Mutations in a minibinder against TtuA

The site on TtuA, an HTH-type transcriptional regulator from Pseudomonadota, posed a problem of mixed chemistry. Nonpolar side chains lay among acidic and basic ones across helices, strands and loops, and an 87-residue minibinder had to cover the nonpolar surface without stranding polar groups away from water. Nothing was measured in a lab: every structure was predicted, and each effect was judged from the computed interface.

Target sequence: MNLTQLRSLVAVADAGSFTAAATSVGVTQSGMSQALAALEESLGVKLLARQRHGVELTAFGERALDHARAALLHLEAIRKEAAEATGEEAGSVRIAAFPSIFATVLPPLLRRFRALHPGIELVVLETDDREVEAWLNAGAIDLGVVLNPSPDSDAVPIGQDAWVAVLPTAHRLGRRGTLSFAELAAEPFVLATGGCHVHARTLAEAAGLSLADVRMEVRDWTSAIALVREGVGVSLVPESTLPERRKGLRTTRLDPSLCRHFGLKASPVRRRSRAANLLIELARG

Starting binder sequence: MRLKLRFNEGKVRLAVWDEDEGEEKPYYALPMRAEDGSIYLFLPALGLLAPYDPERRTVRFRGREVPAEVDFDVSKFVDPNFRVYPI

Predicted complex (target, then binder):
């Protein structure tokens, strides 16, 4: 087993075919196939299933691929740490977070961190909640803001907010102090995803409900709120995304309430840098 | 060293010369935009985030400005669902 063979496994899995992987690397398809056959011989276990077309990994092949990706990232980490040790790069922290967190707890935390550690490069990537977890588990980022971490997670709690119903001013449900999710889900609905997997449709499905009449689907919370103000339908948005000026809107709490919990989590497969530890400890308080 | 940016099969790839193996290795690259309009290439497999200058056709790769062979407009493949906030 050698690094060329591990890189070849990753290349084939990423490309989905031997031909595409071989073309990308500038070797023959037979050469790529021989490298993977040599890896299988070295391990004594099949990594690839026999297929008429495309590439399919065995169950062990999928686990071996995960380890191969992690090993290659650790090699890159050695190069990065060597550059830091010679003083050629300042310490850095790469954080991924989902879109709405930038309107709530993340900016104050990062502002405090920059004030305390101005020499540390801080890079924030915005992506969806699922991609944050995927990048953490792959070791592509140092830290991530995870949504609704499990109770036994080692994520540091950094905040929470509530889901709130938004309705046009004249809507009869807007006169209620609270309403059920089922009542809201039955109305003409403007679905906002917020650039995340967790949103009104997935929350409804988890509650055994469906959105009865989705009139429009939009990415941005702001767009959904504007459509609600125009009377297109009702919506469900995080409390933190509500505008200061609420003319033309009513907001109503759900009963039972729905909340989002935010955790700051370190990569489980990436050695934690000094810079990442400093931000984690700052988040703890 | 010289980098190659390629677009094929719906994906952007950065081909990087692997000095240990003496060959090029392709990596998926995610073109991302910062608020000031600047472009970054995020390579999840390497955990690398590299600024890309479309006018000079250079990538700041591992702390060095490196020329890139590019035959497509990278800015057209920036996914609006991904953003960079360099702070």
């Amino acid at each position: 087993m050698n690094l060329t063979q591990l890189r070849s496994l990753v290349a084939v899995a990423d490309a989905g075919s031997f031909t595409a992987a071989a073309t990308s690397v500038g070797v023959t398809q037979s050469g790529m196939s021989q490298a993977l056959a040599a890896l299988e011989e070295s391990l004594g276990v099949k990594l690839l299933a026999r297929q008429r077309h495309g590439v399919e990994l065995t169950a062990f092949g999928e686990r071996a691929l995960d380890h191969a990706r992690a090993a290659l990232l650790h090699l890159e980490a050695i190069r990065k740490e060597a550059a830091e040790a010679t003083g050629e790069e300042a310490g850095s922290v790469r954080i991924a977070a989902f879109p709405s967190i930038f309107a709530t707890v993340l900016p104050p935390l990062l502002r405090r961190f920059r004030a305390l550690h101005p020499g540390i490069e801080l890079v924030v990537l915005e992506t969806d909640d699922r991609e944050v977890e995927a990048w953490l588990n792959a070791g592509a980022i140092d830290l991530g803001v995870v949504l609704n971490p499990s109770p036994d997670s080692d994520a540091v709690p950094i905040g929470q907010d509530a889901w709130v119903a938004v309705l046009p001013t004249a809507h009869r449900l807007g006169r209620r102090g609270t309403l059920s999710f089922a009542e809201l889900a039955a109305e003409p609905f403007v679905l906002a995803t917020g650039g995340c997997h967790v949103h009104a449709r997935t929350l409804a499905e988890a509650a055994g409900l469906s959105l009865a009449d989705v009139r429009m689907e939009v990415r941005d919370w702001t767009s959904a709120i504007a459509l609600v103000r125009e009377g297109v339908g009702v919506s469900l948005v995080p409390e933190s995304t509500l505008p200061e000026r609420r003319k033309g809107l009513r907001t109503t709490r759900l009963d039972p309430s729905l909340c989002r919990h935010f955790g700051l989590k370190a990569s489980p497969v990436r050695r934690r840098s000094r810079a990442a530890n400093l931000l984690i400890e700052l988040a703890r308080g | 060293m010289r980098l190659k940016l390629r677009f094929n099969e719906g994906k952007v790839r950065l081909a990087v010369w692997d000095e240990d193996e003496g060959e090029e290795k392709p990596y998926y690259a995610l073109p991302m935009r910062a608020e000031d309009g600047s472009i970054y290439l995020f390579l999840p497999a390497l955990g690398l985030l590299a600024p890309y200058d479309p006018e000079r056709r250079t990538v700041r790769f591992r702390g060095r400005e490196v020329p890139a062979e590019v035959d497509f407009d990278v800015s057209k493949f920036v996914d609006p669902n991904f953003r960079v906030y360099p702070i």

Each mutant was made from the best design so far, called the template, and compared with it. The first mutant carried Glu9Ala, in a binder loop. The starting design could not be placed reliably on the target, so the glutamate had no assignable partners. The mutation was predicted to be deleterious and was dropped. The mutant had no reliable placement either, which left no contacts to explain the result.

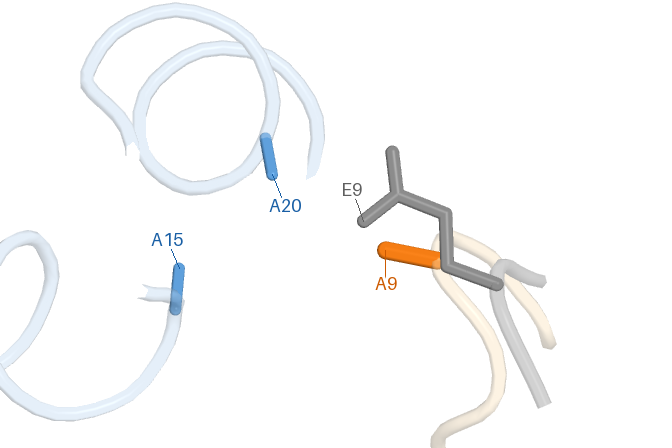
Glu9Ala, with the old side chain in gray, the new one in orange, and target residues Ala15 and Ala20 in blue. Throughout, dashed lines are the polar contacts of just the one model drawn; the text counts only contacts that most of the models share.

Ile87Val shortened the binder's C-terminal residue, whose contacts in the starting design were likewise unknown. It was predicted to be neutral, and the template stayed the same. The valine was modelled against target Arg114 and Leu122, with a hydrogen bond between its backbone and that of Leu122. Both side chains are branched and nonpolar, which probably made them interchangeable.

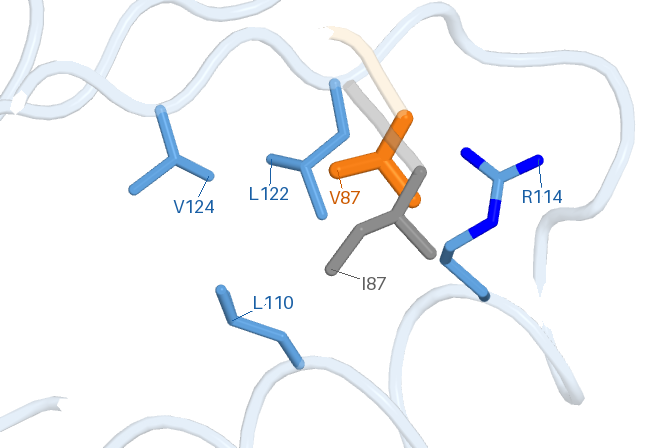
Ile87Val with target residues Leu110, Arg114, Leu122 and Val124.

Arg13Phe replaced a long, charged side chain in the binder's second strand with an aromatic ring. The arginine's partners were also undefined. Predicted binding was far stronger, and this mutant became the template. Phe13 lay against target Ala15, Ala20 and Ser24. Such small residues form a shallow, uncharged surface, which probably suited a flat ring much better than a charge that is costly to remove from water.

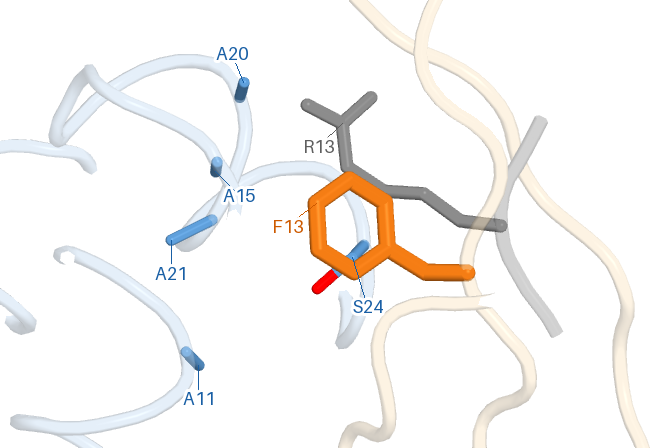
Arg13Phe with target residues Ala11, Ala15, Ala20, Ala21 and Ser24.

Phe13Tyr and Phe42Tyr together added a hydroxyl to each of two binder rings. Phe13 had covered target Ala15, Ala20 and Ser24, while Phe42, in the fifth strand, had touched target Arg94, Leu125, Trp135 and Ala140. The mutant underperformed badly in silico and was discarded. The binder shifted, Tyr13 made no consistent contact, and binder Arg6 and Asn8 lost their packing on the nearby target helix. Tyr42 kept Leu125 and Trp135 and hydrogen-bonded to the Ala140 backbone, while binder Asn81 and Phe82 gained contacts with target Asp128 and Glu131, respectively. A hydroxyl may have been hard to accommodate at either patch, but the two effects could not be separated.

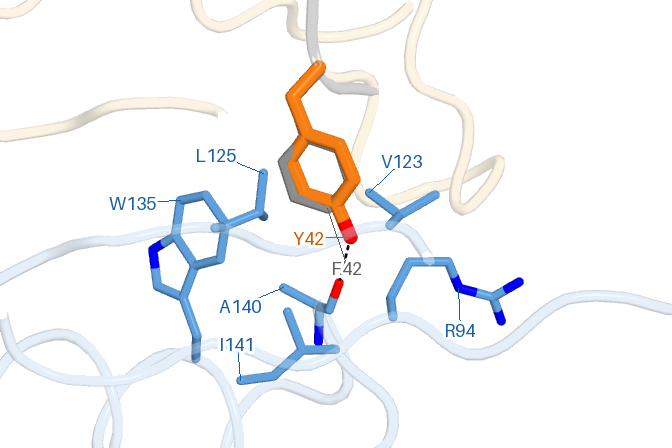
Phe42Tyr, with the old binder laid onto the new pose, beside target residues Arg94, Leu125, Trp135 and Ala140.

Leu49Val lay in the binder's sixth strand, where the leucine had touched target Leu125. The mutation was predicted to be beneficial and was carried forward. Although smaller, the valine reached target Arg94 and Val123 as well as Leu125, and binder Phe42 exchanged its contact with Arg94 for one with target Ile141. Valine favors strand conformations, and its compact shape may have let the two surfaces settle together more closely.

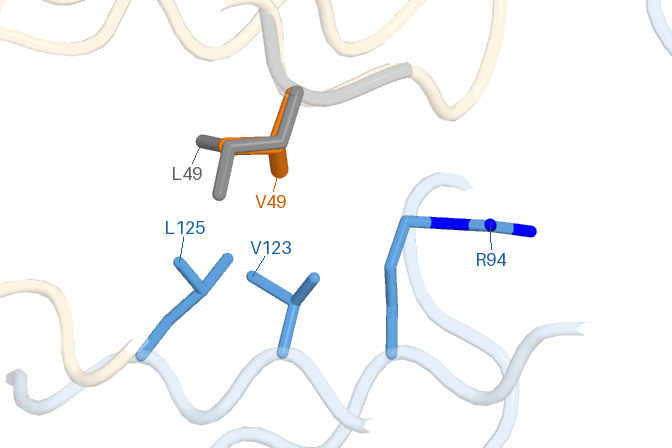
Leu49Val with target residues Arg94, Val123 and Leu125.

Arg6Gln and Arg62Ala removed two positive charges from the binder. Arg6, in the first strand, had rested on target Ser24. Arg62, in a loop, had formed a salt bridge with target Glu76 while lying against the like-charged target Arg79. Predicted binding was much weaker, so both arginines were retained. Neither new residue held a steady contact, and the binder moved, losing the hydrogen bonds from its Asn8 and Lys11 to target Thr23 and Ala15, along with the packing of Phe13 on Ala15. The lost salt bridge was a plausible cause, although either mutation could have been responsible.

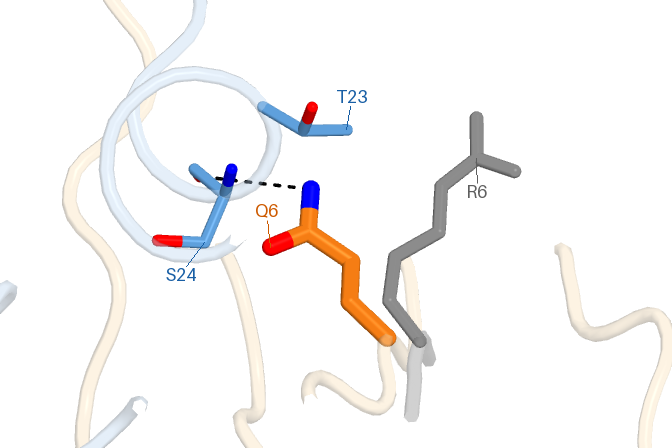
Arg6Gln with target residues Thr23 and Ser24.

Asn81Gly removed a binder loop side chain that had hydrogen-bonded to target Arg219. Predicted binding was essentially unchanged, and the mutation was not kept. The glycine only grazed target Glu126, Thr127 and Arg219, and the salt bridge from binder Arg83 to Glu126 disappeared. Both polar interactions appeared dispensable, perhaps because water could replace them at little cost.

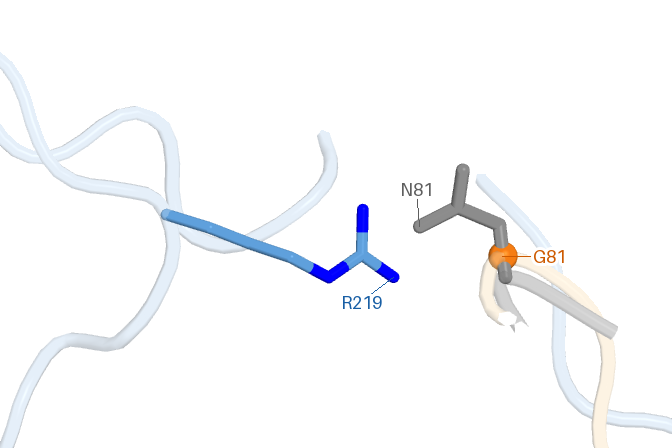
Asn81Gly with target residue Arg219.

In the binder's third strand, Glu23Met replaced a carboxylate that had accepted a hydrogen bond from target Thr4. It was predicted to diminish binding and was set aside. The methionine made only glancing contact with Thr4, although binder Tyr28 gained a contact with target Ala15. Methionine is a poor hydrogen-bond acceptor, so the likely cost was the loss of a polar partner for the threonine.

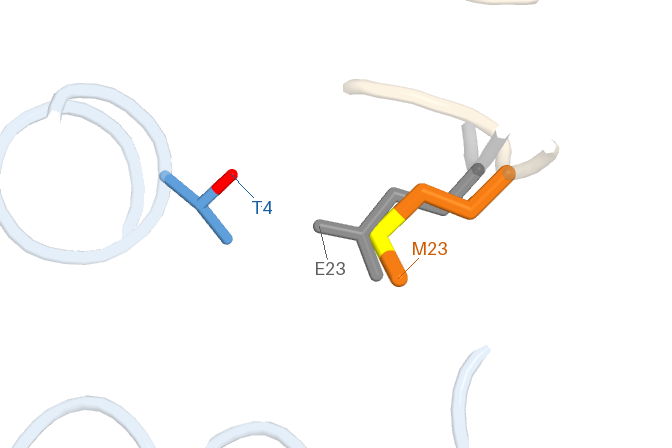
Glu23Met with target residue Thr4.

Leu46Val shortened a binder loop residue that had just brushed target Leu73 and Glu76. The mutant performed about as well as the template in silico and did not replace it. Val46 and binder Leu48 both settled against Glu76, while binder Phe42 lost target Ile141 and binder Arg83 lost its salt bridge. The gains and losses may have cancelled.

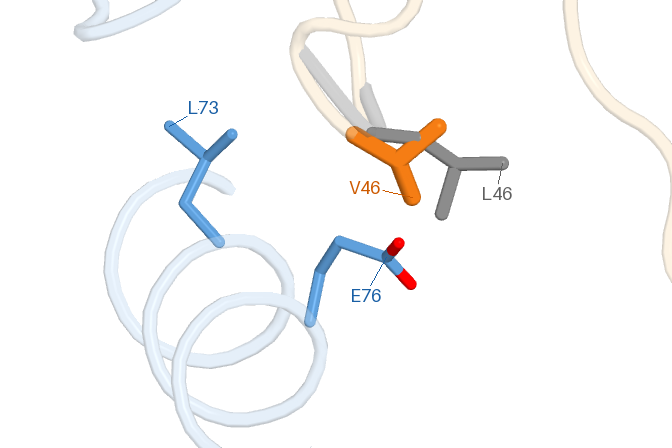
Leu46Val with target residues Leu73 and Glu76.

Phe42Ile put a branched aliphatic side chain in place of the binder ring that had contacted target Leu125, Trp135, Ala140 and Ile141. It was predicted to be strongly deleterious and was rejected. The mutant could no longer be placed on the target with confidence. Nonpolar character alone was apparently insufficient here, and the patch probably needed the reach and flat face of the ring.

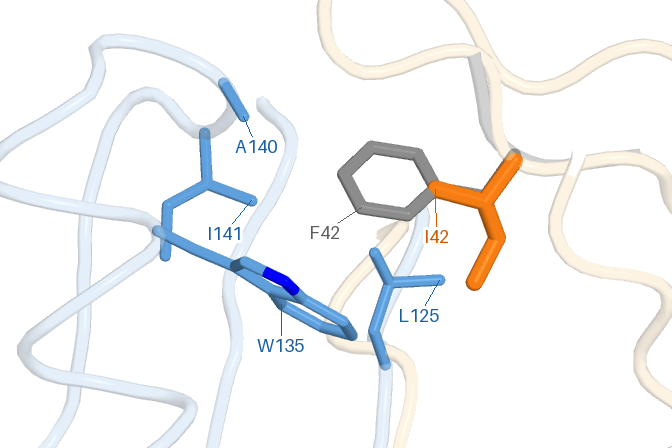
Phe42Ile, with the mutant laid onto the template's pose, beside target residues Leu125, Trp135, Ala140 and Ile141.

Lys11Phe introduced another ring into the binder's second strand. The lysine had lain against target Ala15 and hydrogen-bonded to its backbone. Predicted binding was far weaker, and the lysine stayed. Phe11 touched target Ala15 and Ala20 but could not make the hydrogen bond, and the binder's Arg83 salt bridge was also lost. Since neutral mutants had lost that bridge too, the missing bond was the likelier cause. Ala15 sat at the end of a helix, where backbone carbonyls often need an outside donor.

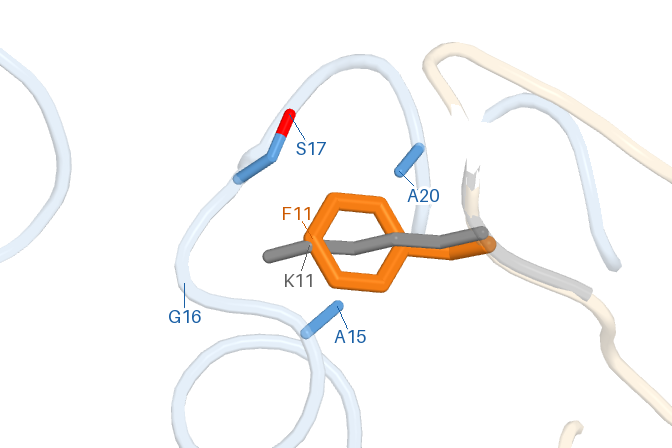
Lys11Phe with target residues Ala15, Gly16, Ser17 and Ala20.

Glu21Thr altered a binder loop residue that had made a hydrogen bond to target Thr4 and a salt bridge with target Arg7. The mutation was predicted to be neutral and was not adopted. The threonine scarcely reached Thr4, and the binder also lost the Glu23 hydrogen bond and the Arg83 salt bridge. These interactions seemed to add little overall, which suggested that the lost bond to Thr4 was not the whole explanation for Glu23Met.

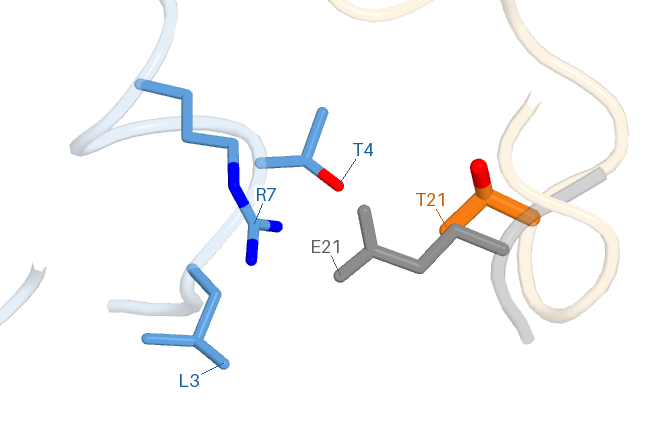
Glu21Thr with target residues Leu3, Thr4 and Arg7.

Glu9Tyr placed a ring in the binder loop where the glutamate, in this template, had hydrogen-bonded to target Ser17. The mutant underperformed by a wide margin in silico and was dropped. The tyrosine only skimmed target Thr23, and binder Asn8 and Lys11 lost their hydrogen bonds to Thr23 and Ala15, although binder Ile87 gained a contact with target Val124. Alanine had also been unfavorable at this position, so bulk was probably not the only problem. The glutamate may have helped hold a local network of hydrogen bonds in place.

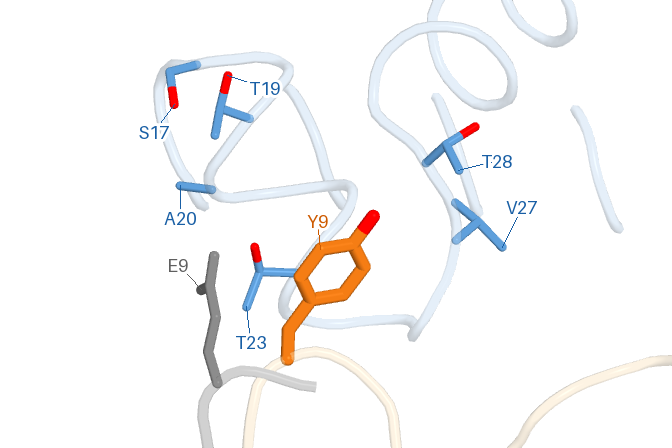
Glu9Tyr with target residues Ser17, Thr19, Ala20 and Thr23.

The next mutant combined Glu24Trp, in the binder's third strand, with Phe82Arg, in a loop. Glu24 had touched target Val25, and Phe82 had rested on target Thr127 and Trp135. The pair was predicted to boost binding, and both mutations entered the template. Trp24 still contacted Val25, while Arg82 stayed against Trp135 and formed a salt bridge with target Glu131. The neighboring Arg83 bridge was lost. Tryptophan may have offered the valine a better nonpolar partner, and arginine can lie along an aromatic ring while pairing with an acid, but neither mutation was tested alone.

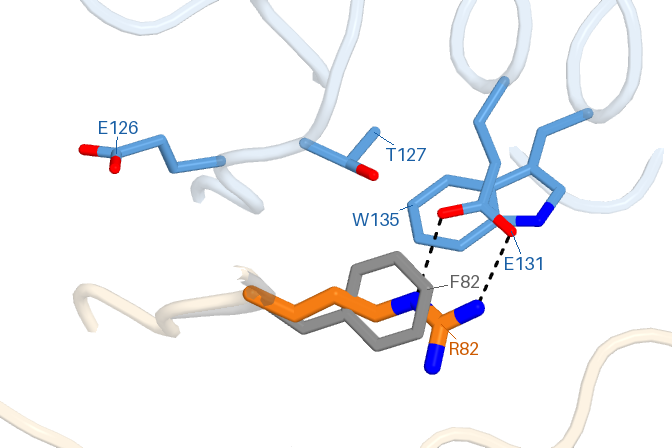
Phe82Arg with target residues Glu126, Thr127, Glu131 and Trp135.

Leu46Asn put a polar amide on the binder loop where the leucine now lay against target Glu76. Predicted binding was weaker, and the leucine was retained. The asparagine still touched Glu76, and its backbone hydrogen-bonded to target Arg270, but binder Arg6 and Phe42 lost their contacts with target Ser24 and Ile141, respectively. Given that valine had been tolerated, this position seemed to prefer a nonpolar side chain, possibly to keep the rest of the binder seated.

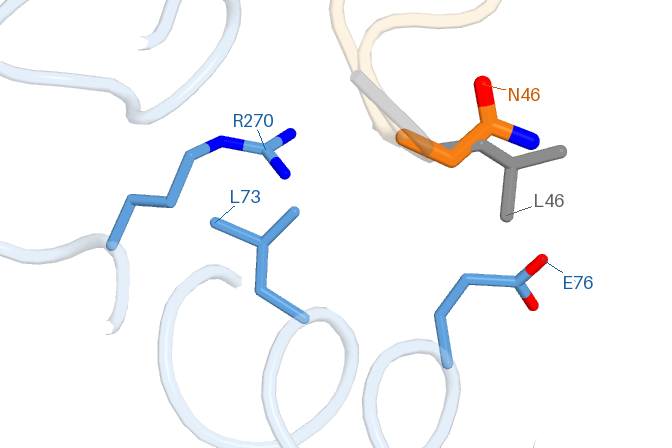
Leu46Asn with target residues Leu73, Glu76 and Arg270.

Ile87Glu added an acidic side chain at the binder's C-terminus. The isoleucine had contacted target Arg114 and Leu122 and shared a backbone hydrogen bond with Leu122. Predicted binding was about the same, and the template was unchanged. The glutamate made only marginal contact with target Arg114, Glu121 and Leu122, and binder Glu21 lost its salt bridge with target Arg7. Together with Ile87Val, this suggested that the terminal side chain mattered little.

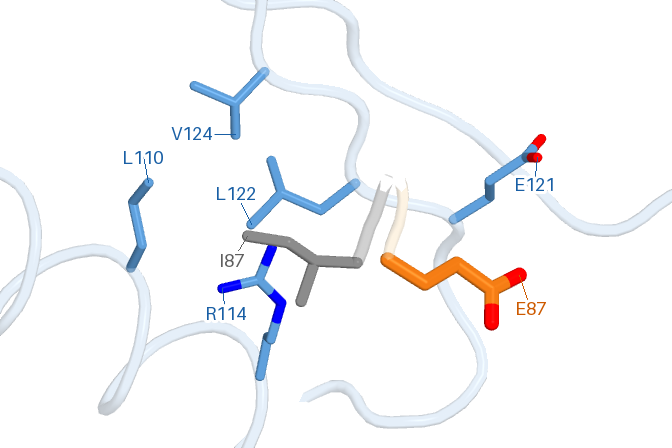
Ile87Glu with target residues Leu110, Arg114, Glu121, Leu122 and Val124.

Glu23Arg and Phe42Trp reversed one binder charge and enlarged one ring. Glu23 had touched and hydrogen-bonded to target Thr4, and Phe42 had sat among target Leu125, Trp135, Ala140 and Ile141. The mutant underperformed in silico and was not kept. Arg23 touched Thr4 without the hydrogen bond, while Trp42 kept the ring's partners and added target Arg94. Binder Ala15 gained a contact with target Val25, but binder Trp24, Leu46 and Val49 lost theirs with target Val25, Glu76 and Arg94, respectively. The larger ring may have crowded its neighbors, or the loss of Glu23 may have been enough, as in Glu23Met.

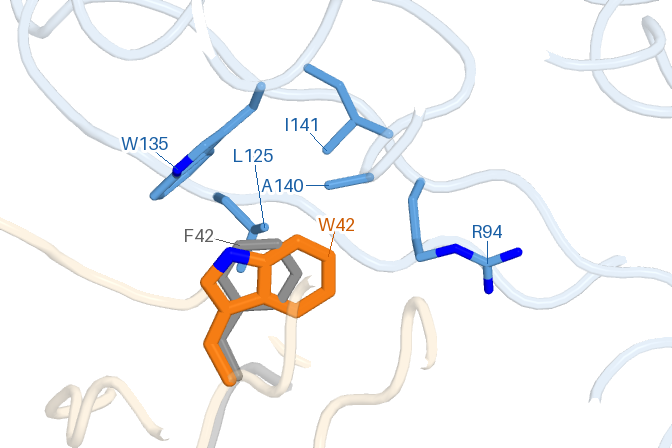
Phe42Trp with target residues Arg94, Leu125, Trp135, Ala140 and Ile141.

The best design overall carried Arg13Phe, Glu24Trp, Leu49Val and Phe82Arg. It far outperformed the starting design in silico, and its interface was predicted with confidence.

Final binder sequence: MRLKLRFNEGKVFLAVWDEDEGEWKPYYALPMRAEDGSIYLFLPALGLVAPYDPERRTVRFRGREVPAEVDFDVSKFVDPNRRVYPI

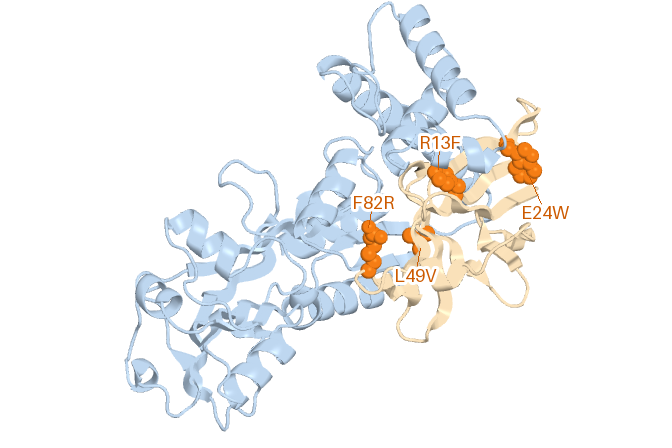
The final complex, with the target in pale blue, the binder in pale orange, and the side chains that differ from the start as orange spheres.

The predictions favored a binder with phenylalanine on two separate patches: binder Phe13 over target Ala15, Ala20, Ala21 and Ser24, and binder Phe42 against target Leu125, Trp135, Ala140 and Ile141. They also favored a compact valine at binder position 49, against the target's strands, and the combination of binder Trp24 on target Val25 with binder Arg82 beside target Glu131 and Trp135. In the final model, binder Arg83 and Tyr85 paired backbone to backbone with target Glu126 and Val124, although neither position was mutated.

Near Phe13, the predictions favored side chains able to hydrogen-bond, with binder Glu9 facing target Ser17 and binder Lys11 reaching the backbone of target Ala15. They also supported keeping the binder's Glu23 and a nonpolar residue at position 46, whereas positions 21, 81 and 87 tolerated the replacements tried. The binder changes to avoid were aromatic rings at 9 or 11, arginine at 13, isoleucine at 42, tyrosines at both 13 and 42, the joint loss of Arg6 and Arg62, and Arg23 combined with Trp42.